# Refining a minibinder against 7,8-dihydroneopterin aldolase

The surface covered by the binder consisted of an exposed β-strand, the loop leading into it and a few neighbouring side chains. It belonged to 7,8-dihydroneopterin aldolase from Alphaproteobacteria, an enzyme of folate biosynthesis.

Target sequence: MTSYIPDAARGLRRVFVRDLTVQARLGVYPREEAAPQRVVIGIELLVADDAAPAGVGPDRLERVVDYAAVAERARSVATNGHTRLAETLAERIAVACLEDPRVESARVTVEKPDIMPHVGAVGVSVERRRA

Starting binder, 65 residues: DYIEVEERSINEKGNRVALLKSEKGTYEVELDKDGEAKRLIVHSGTEHEEYLEKIIAKAREVLSQ

In silico complex, binder last:
Amino acid sequence: MTSYIPDAARGLRRVFVRDLTVQARLGVYPREEAAPQRVVIGIELLVADDAAPAGVGPDRLERVVDYAAVAERARSVATNGHTRLAETLAERIAVACLEDPRVESARVTVEKPDIMPHVGAVGVSVERRRA
Amino acid sequence: DYIEVEERSINEKGNRVALLKSEKGTYEVELDKDGEAKRLIVHSGTEHEEYLEKIIAKAREVLSQ
């Protein structure tokens, strides 16, 4: 619903991956167990960046959460065997994002665009925060 | 079965969005200009297709043109 709010003075950035599309084995319906389906994943991260309050900071990849790595990890999780619940897939991706200690919270949406013929997509959204 | 509208908005695509709360869960529905359901997000509750159809119908009602 509400996007994460970046705040450079607090050292917080928003990192996102929008509409990551994969073919995944997901769901409990017989047709879902029979074949992979198109699954669309959205990821929003609230990320700590200690250099941000002081200025632009170094132009180096290691300084930031790499959105390409986030997308690749999410793809790997989504395509690793058969997941029954969309919530489980979304939670697994959120947990994976939180392995980077700079990630303060992760919101993950998993959508099935082909599951209900007259609905563009049906999906779930989960959020996990670092304790 | 009561379904209440918590929020209404228009997203960046110009589609209308309703946040709906019911006895069975919390749902977000996006409708295009023709009232077709583009997206349904289950934030909590049952995901039974028949019930999701009721949620979509309510969204059409509260977002009607």

All structures here were predicted, and every effect on binding was judged from the modelled interface rather than measured.

At the start, the binder's fourth strand, including K38 to V42, paired with the target strand around A121 and G123. Binder R39 formed a salt bridge with target E111, while the binder's helix rested on target M116 and H118. A script chose the replacements, and each candidate was built on and compared with the best design so far, called the working design.

## The paired strands

The first candidate, K38Y/L40M, lowered the predicted affinity. Both binder strand positions kept their backbone hydrogen bonds, and Y38 added one to target G120. M40 lay against target V122 as the leucine had, but binder I41 lost its packing on target E111. That loss may have mattered, although it could not be assigned to either replacement.

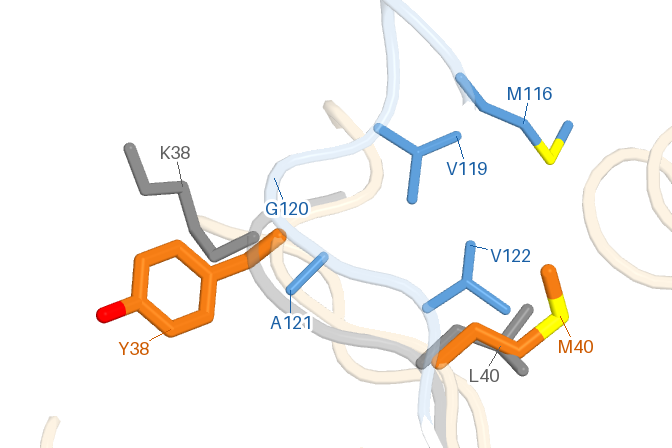
Binder replacements K38Y/L40M near target M116 and V119 to V122, with old side chains in gray, new ones in orange and target residues in blue. The close-ups each come from a single predicted structure, whose polar contacts are dashed; a bond that most other predictions lack is treated as absent in the text.

With I41A/H43S, the design was far less likely to bind, by the model, and no reliable pose emerged. Binder I41 had spread across target E111, G123, V124 and S125, whereas H43, further along the strand, only grazed S125. Alanine was probably too small to cover that surface, though the two replacements were not separated.

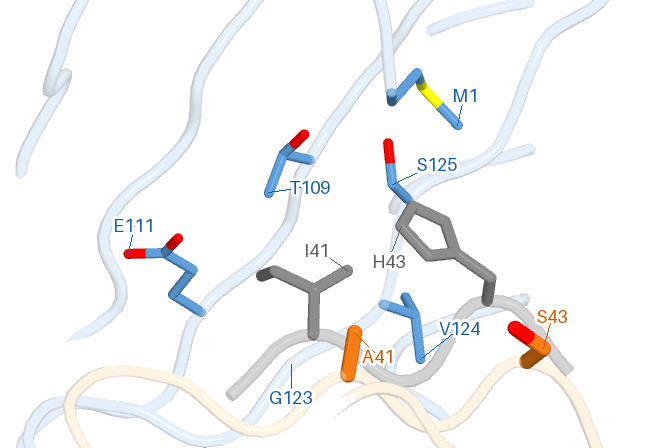
Binder replacements I41A/H43S with target M1, T109, E111 and G123 to S125.

## The helix face and the strand beside it

E49L/L52I, both in the binder's helix, raised the predicted affinity. E49 had packed only against target M116. L49 also reached Y29 and I115, and its backbone hydrogen-bonded to Y29, while I52 maintained the contact with M116.

Elsewhere, binder V42 and E47 settled against target V124, and V42 gained a backbone bond to S125. Binder L40 gave up target V122, and E53 let go of H118. A nonpolar side chain plausibly suited the hydrophobic patch around target M116 better than a carboxylate did. The pair became part of the working design.

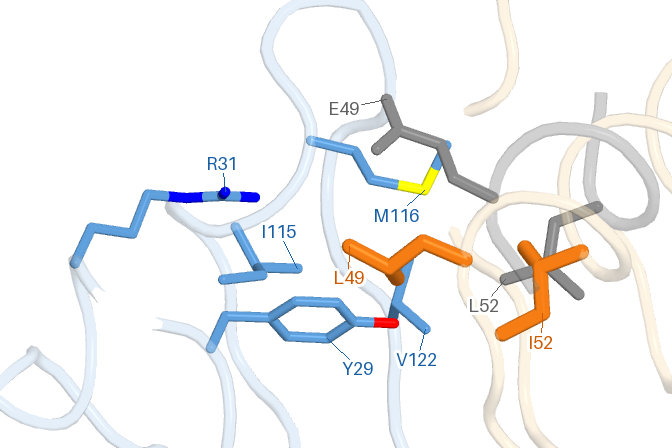
Binder replacements E49L/L52I with target Y29, R31, I115, M116 and V122.

The modelled interaction became much weaker with L40K/V42L, which left the binder without a convincing placement. Both original residues had hydrogen-bonded to the target strand through their backbones, and V42 had packed on target V124. A charge near the nonpolar target V122 might have been costly, as might the loss of valine's strand-favoring β-branch.

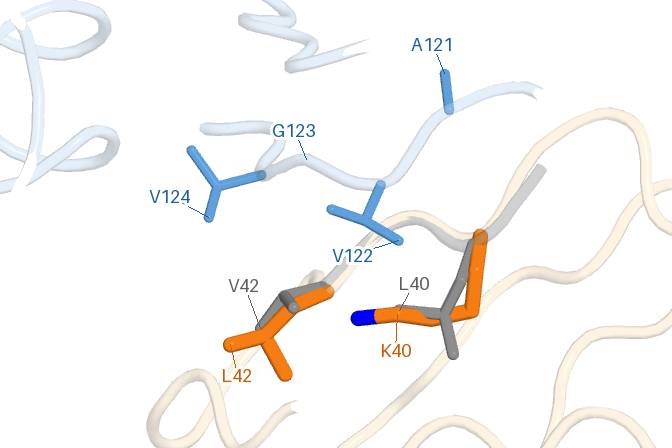
Binder replacements L40K/V42L against target A121 to V124.

K38R/I52L was predicted to destabilize the complex. On the strand, R38 preserved the backbone bond to target A121. In the helix, L52 merely brushed target M116 and V122, where isoleucine had packed on M116. Binder L40 regained target V122, but I56 lost V119. Looser helix packing offered one explanation, though the arginine could have contributed.

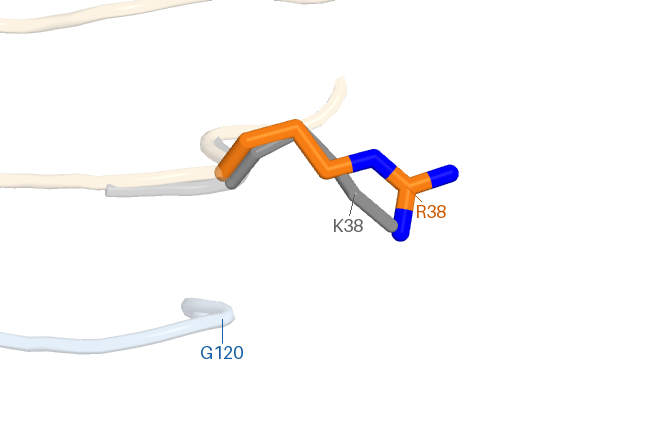
Binder replacement K38R beside target G120.

Predicted affinity fell with V42L/L49E. L42 retained the valine's backbone bonds and its contact with target V124. The restored E49 formed a salt bridge with target R31 but lost Y29 and I115. Binder E53 returned to target H118, and E47 left V124. The polar gains apparently did not repay the lost packing. Since a pose survived with L42, the lysine became the likelier suspect in L40K/V42L.

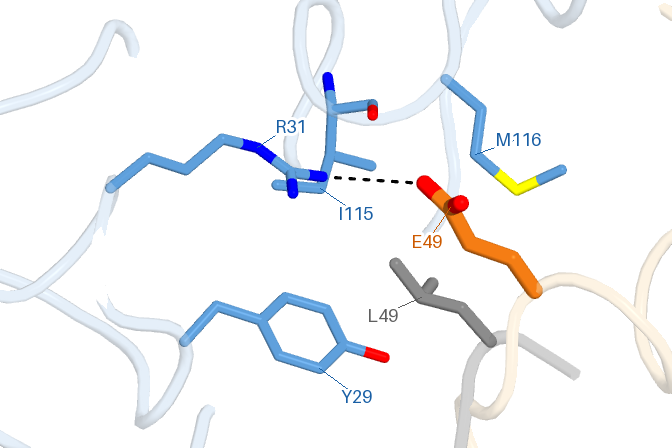
Binder replacement L49E among target Y29, R31, I115 and M116.

L49M alone made binding less likely, by the model. Methionine still packed against target Y29, I115 and M116, but the backbone hydrogen bond to Y29 disappeared. Hydrophobicity therefore seemed insufficient at this helix position. The more flexible chain may have held the helix less precisely than leucine did.

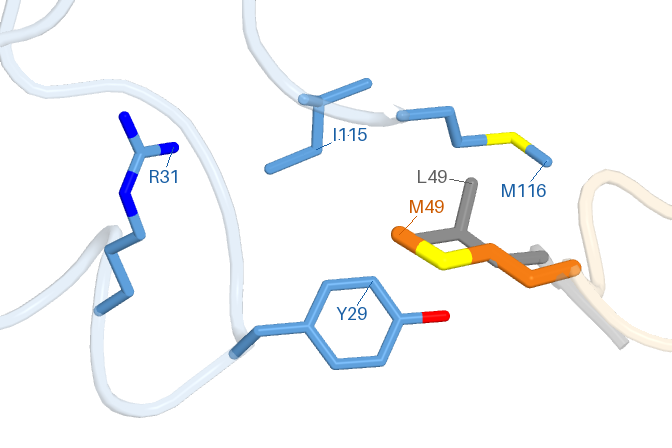
Binder replacement L49M with target Y29, R31, I115 and M116.

## Along the strand and back to the helix

A37I, in the binder loop leading into the paired strand, left the predicted affinity essentially unchanged. Like alanine, isoleucine packed on target V119 and made a backbone bond to G120, while binder I56 lost its own contact with V119. The extra bulk seemed to bring no net benefit, and the working design kept A37.

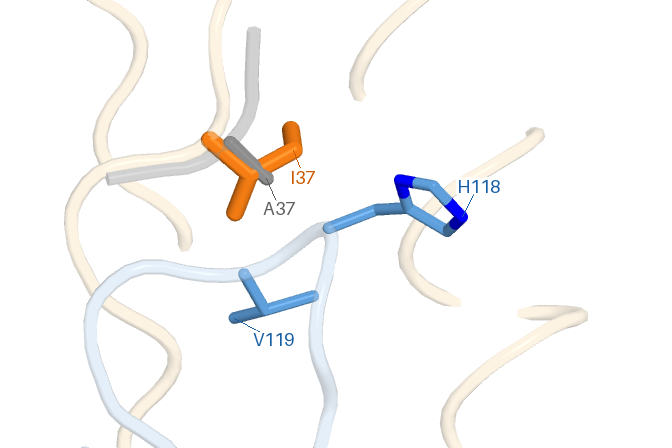
Binder replacement A37I next to target H118 and V119.

K38Y/V42E was predicted to destabilize the complex severely. Y38 again added a backbone bond to target G120, and binder E47 found a salt bridge with target K112. E42 kept the strand pairing but no longer packed on target V124. Trading that nonpolar contact for a charge was a plausible cause, although Y38 had also appeared in an earlier unfavorable pair.

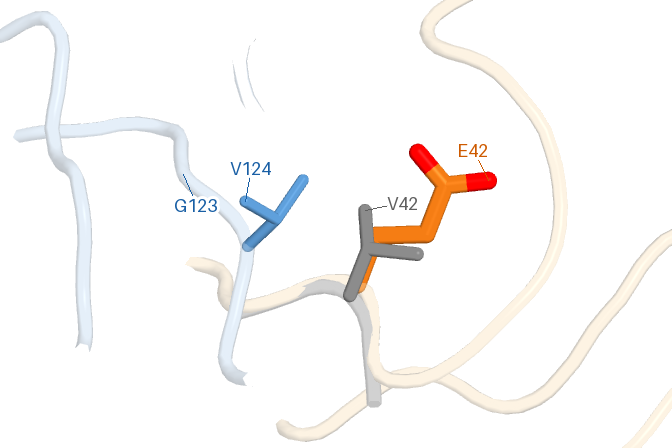
Binder replacement V42E opposite target G123 and V124.

The modelled interaction was about as strong with R39K as without it. Lysine preserved this strand position's salt bridge to target E111 and also packed against it. Either positive side chain appeared adequate, and R39 stayed.

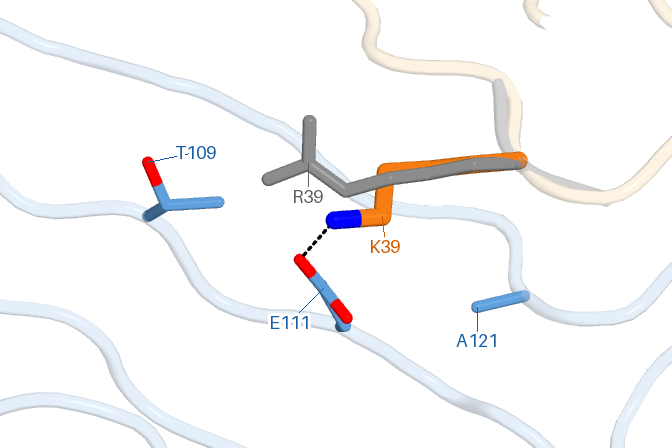
Binder replacement R39K with target T109, E111 and A121.

L49R reduced the predicted affinity. Arginine made only glancing contact with target M116 and P117, giving up leucine's hold on Y29 and I115. Binder V42 and E47 also came away from target V124. This suggested that a good fit at position 49 helped seat the neighbouring strand and loop.

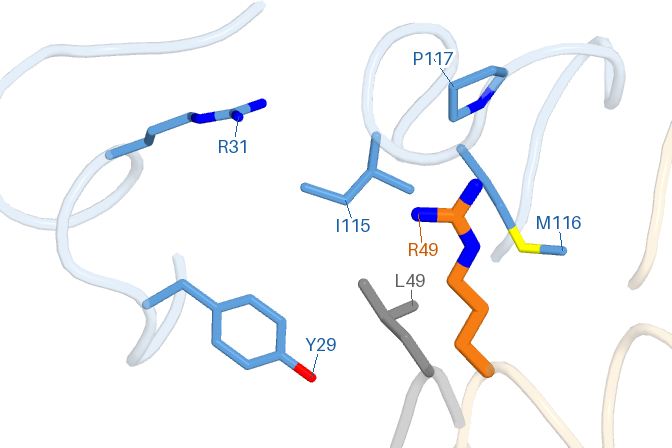
Binder replacement L49R near target Y29, R31 and I115 to P117.

## The flanking loops and their neighbours

V5T/H48E was predicted to stabilize the complex. Position 5, in the binder's first strand, had no lasting target contact with either residue. Position 48, in the loop before the helix, only skimmed target Y29 before and after. These contacts did not explain the gain, and both replacements were carried into the working design.

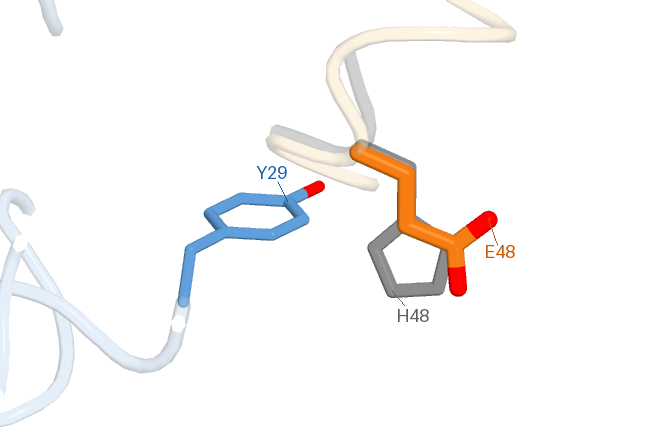
Binder replacement H48E beside target Y29.

Predicted affinity dropped sharply with A37E/E47D, which altered the loops at both ends of the paired strand. E37 kept alanine's contacts with target V119 and G120. Binder E47 had hydrogen-bonded to the backbone of target A86 and E87 and packed on A86 and V124. D47 lost all of this while remaining near the like charge of E87, and binder I52 lost contact with target V122. Aspartate may have been too short, although a charge beside target V119 could also have hurt.

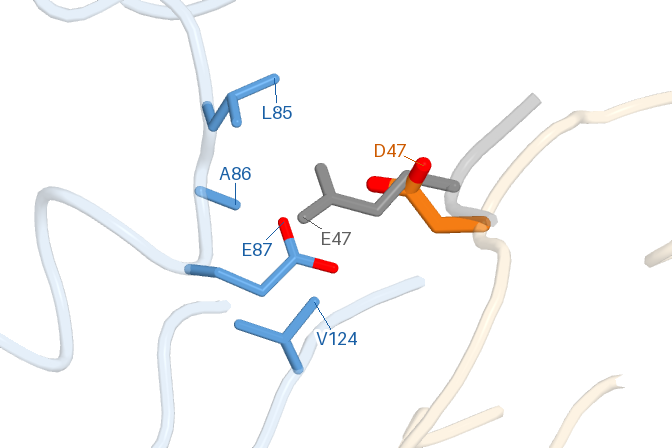
Binder replacement E47D with target L85, A86, E87 and V124.

A37Y/I41S made the design much less likely to bind, by the model, and its pose could not be settled. Tyrosine might have crowded target V119, where alanine had fitted. Serine removed the broad nonpolar side chain that had covered target E111 and G123 to S125. Both candidates that shrank binder I41 had now lost the pose, though each carried another replacement.

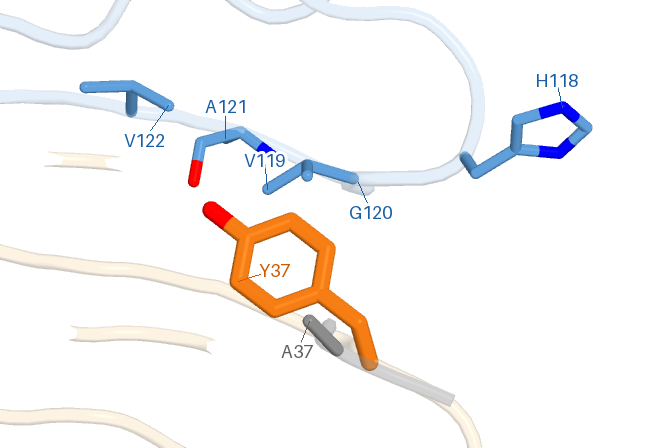
Binder replacement A37Y, laid onto the earlier design's pose, with target H118 to V122.

The modelled interaction weakened with L40Y/L49I. Y40 maintained the strand's backbone bonds and added packing on target V122. In the helix, I49 still met target Y29 and M116 but lost I115 and the backbone bond to Y29. Branching closer to the backbone may have fitted this patch less well, but the tyrosine's share was unknown.

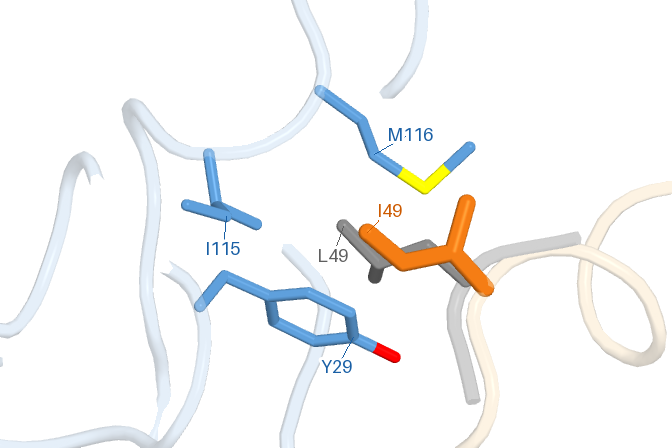
Binder replacement L49I with target Y29, I115 and M116.

## The end of the strand and the loop beyond

T26I/H43Y made no appreciable difference to predicted affinity. Position 26, in the binder's third strand, had no persistent target contact in either form. Y43 packed on target M1 and S125, where histidine had scarcely reached S125. Added contact at this rim seemed to be worth little, and neither replacement was kept.

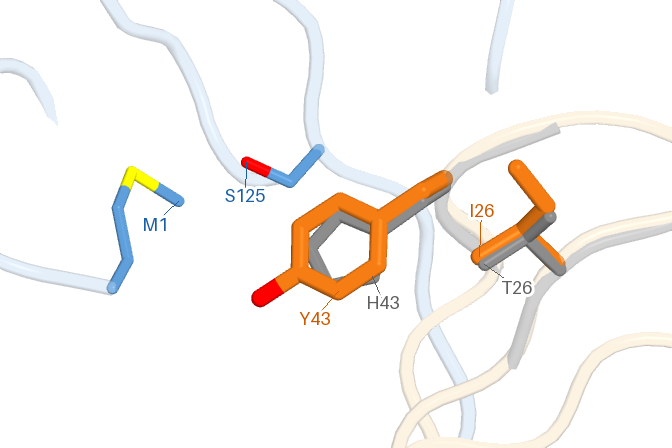
Binder replacements T26I/H43Y, shown with target M1 and S125.

With E47K, the predicted affinity went down. Lysine turned the like-charge encounter with target E87 into a salt bridge, but surrendered the hydrogen bonds to the backbone of A86 and E87 and the packing on A86 and V124. Binder H43 picked up target M1, while V42 lost V124, and L49 lost I115 and its bond to Y29.

Target A86 and E87 lay at the start of a helix, where free backbone NH groups commonly welcome a carboxylate. That interaction probably outweighed the nearby repulsion.

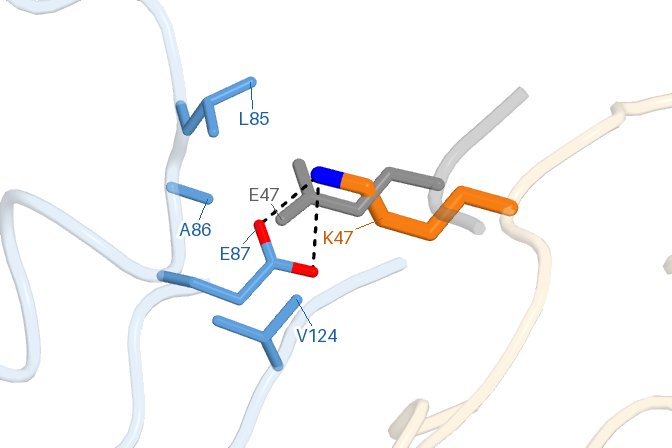
Binder replacement E47K among target L85, A86, E87 and V124.

L40Y/E47L was less likely to bind, by the model, than the working design. Y40 again packed on target V122, and binder H43 reached target M1. L47 lay against target V122 to V124 and made a backbone hydrogen bond to E87, but lost A86. Nonpolar packing apparently could not stand in for the glutamate's hydrogen bonds, though Y40 might have shared the cost.

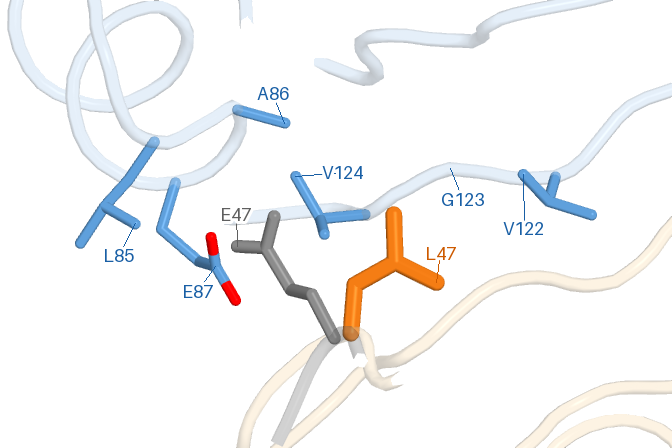
Binder replacement E47L with target L85 to E87 and V122 to V124.

V42I strengthened the modelled interaction and entered the working design. Isoleucine kept valine's backbone bonds to target G123 and S125 and its packing on V124. Binder E47 gained contact with target L85, while I41 lost V124. One extra carbon, with the β-branch retained, may have filled the space beside the target strand more snugly.

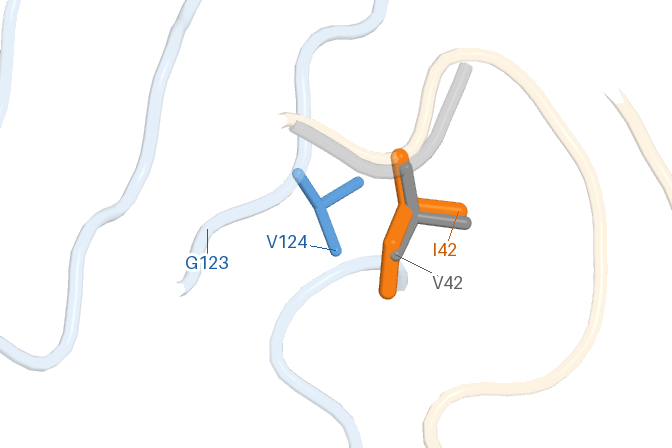
Binder replacement V42I against target G123 and V124.

## What this surface asked of a binder

The best design overall carried V5T/V42I/H48E/E49L/L52I. It had a confidently modelled interface and was far more likely to bind, by the model, than the starting design.

Final binder: DYIETEERSINEKGNRVALLKSEKGTYEVELDKDGEAKRLIIHSGTEELEYIEKIIAKAREVLSQ

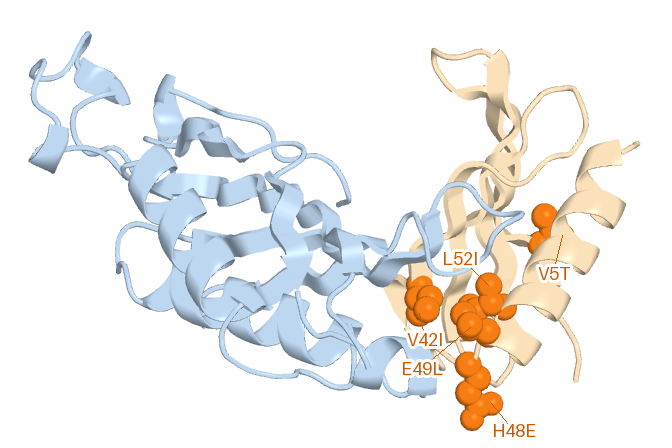
The whole final complex, with the target in pale blue, the binder in pale orange and side chains that differ from the start as orange spheres.

The predictions favored backbone pairing from binder positions 37 to 42 along target G120 to S125, supported by nonpolar side chains. Isoleucine was preferred at 42, against target V124, and the best design retained L40 and I41. Either arginine or lysine served at 39, opposite target E111, and either alanine or isoleucine at 37, beside V119.

Beyond the strand, they favored glutamate at binder position 47 to meet the backbone of target A86 and E87. At 49 they favored leucine, fitted against target Y29, I115 and M116, over both charged and other nonpolar residues. Binder I52, E53 and I56 completed the cover of target M116 and V119. T5 and E48 helped as a pair, for no evident reason.

The clearest things to avoid, by the model, were methionine or arginine at 49 and lysine at 47. Paired replacements also warned against shrinking I41, shortening E47 or placing charge at 40 or 42. Throughout, a new salt bridge was predicted to be a poor trade when it came with the loss of close packing or hydrogen bonds to the target's backbone.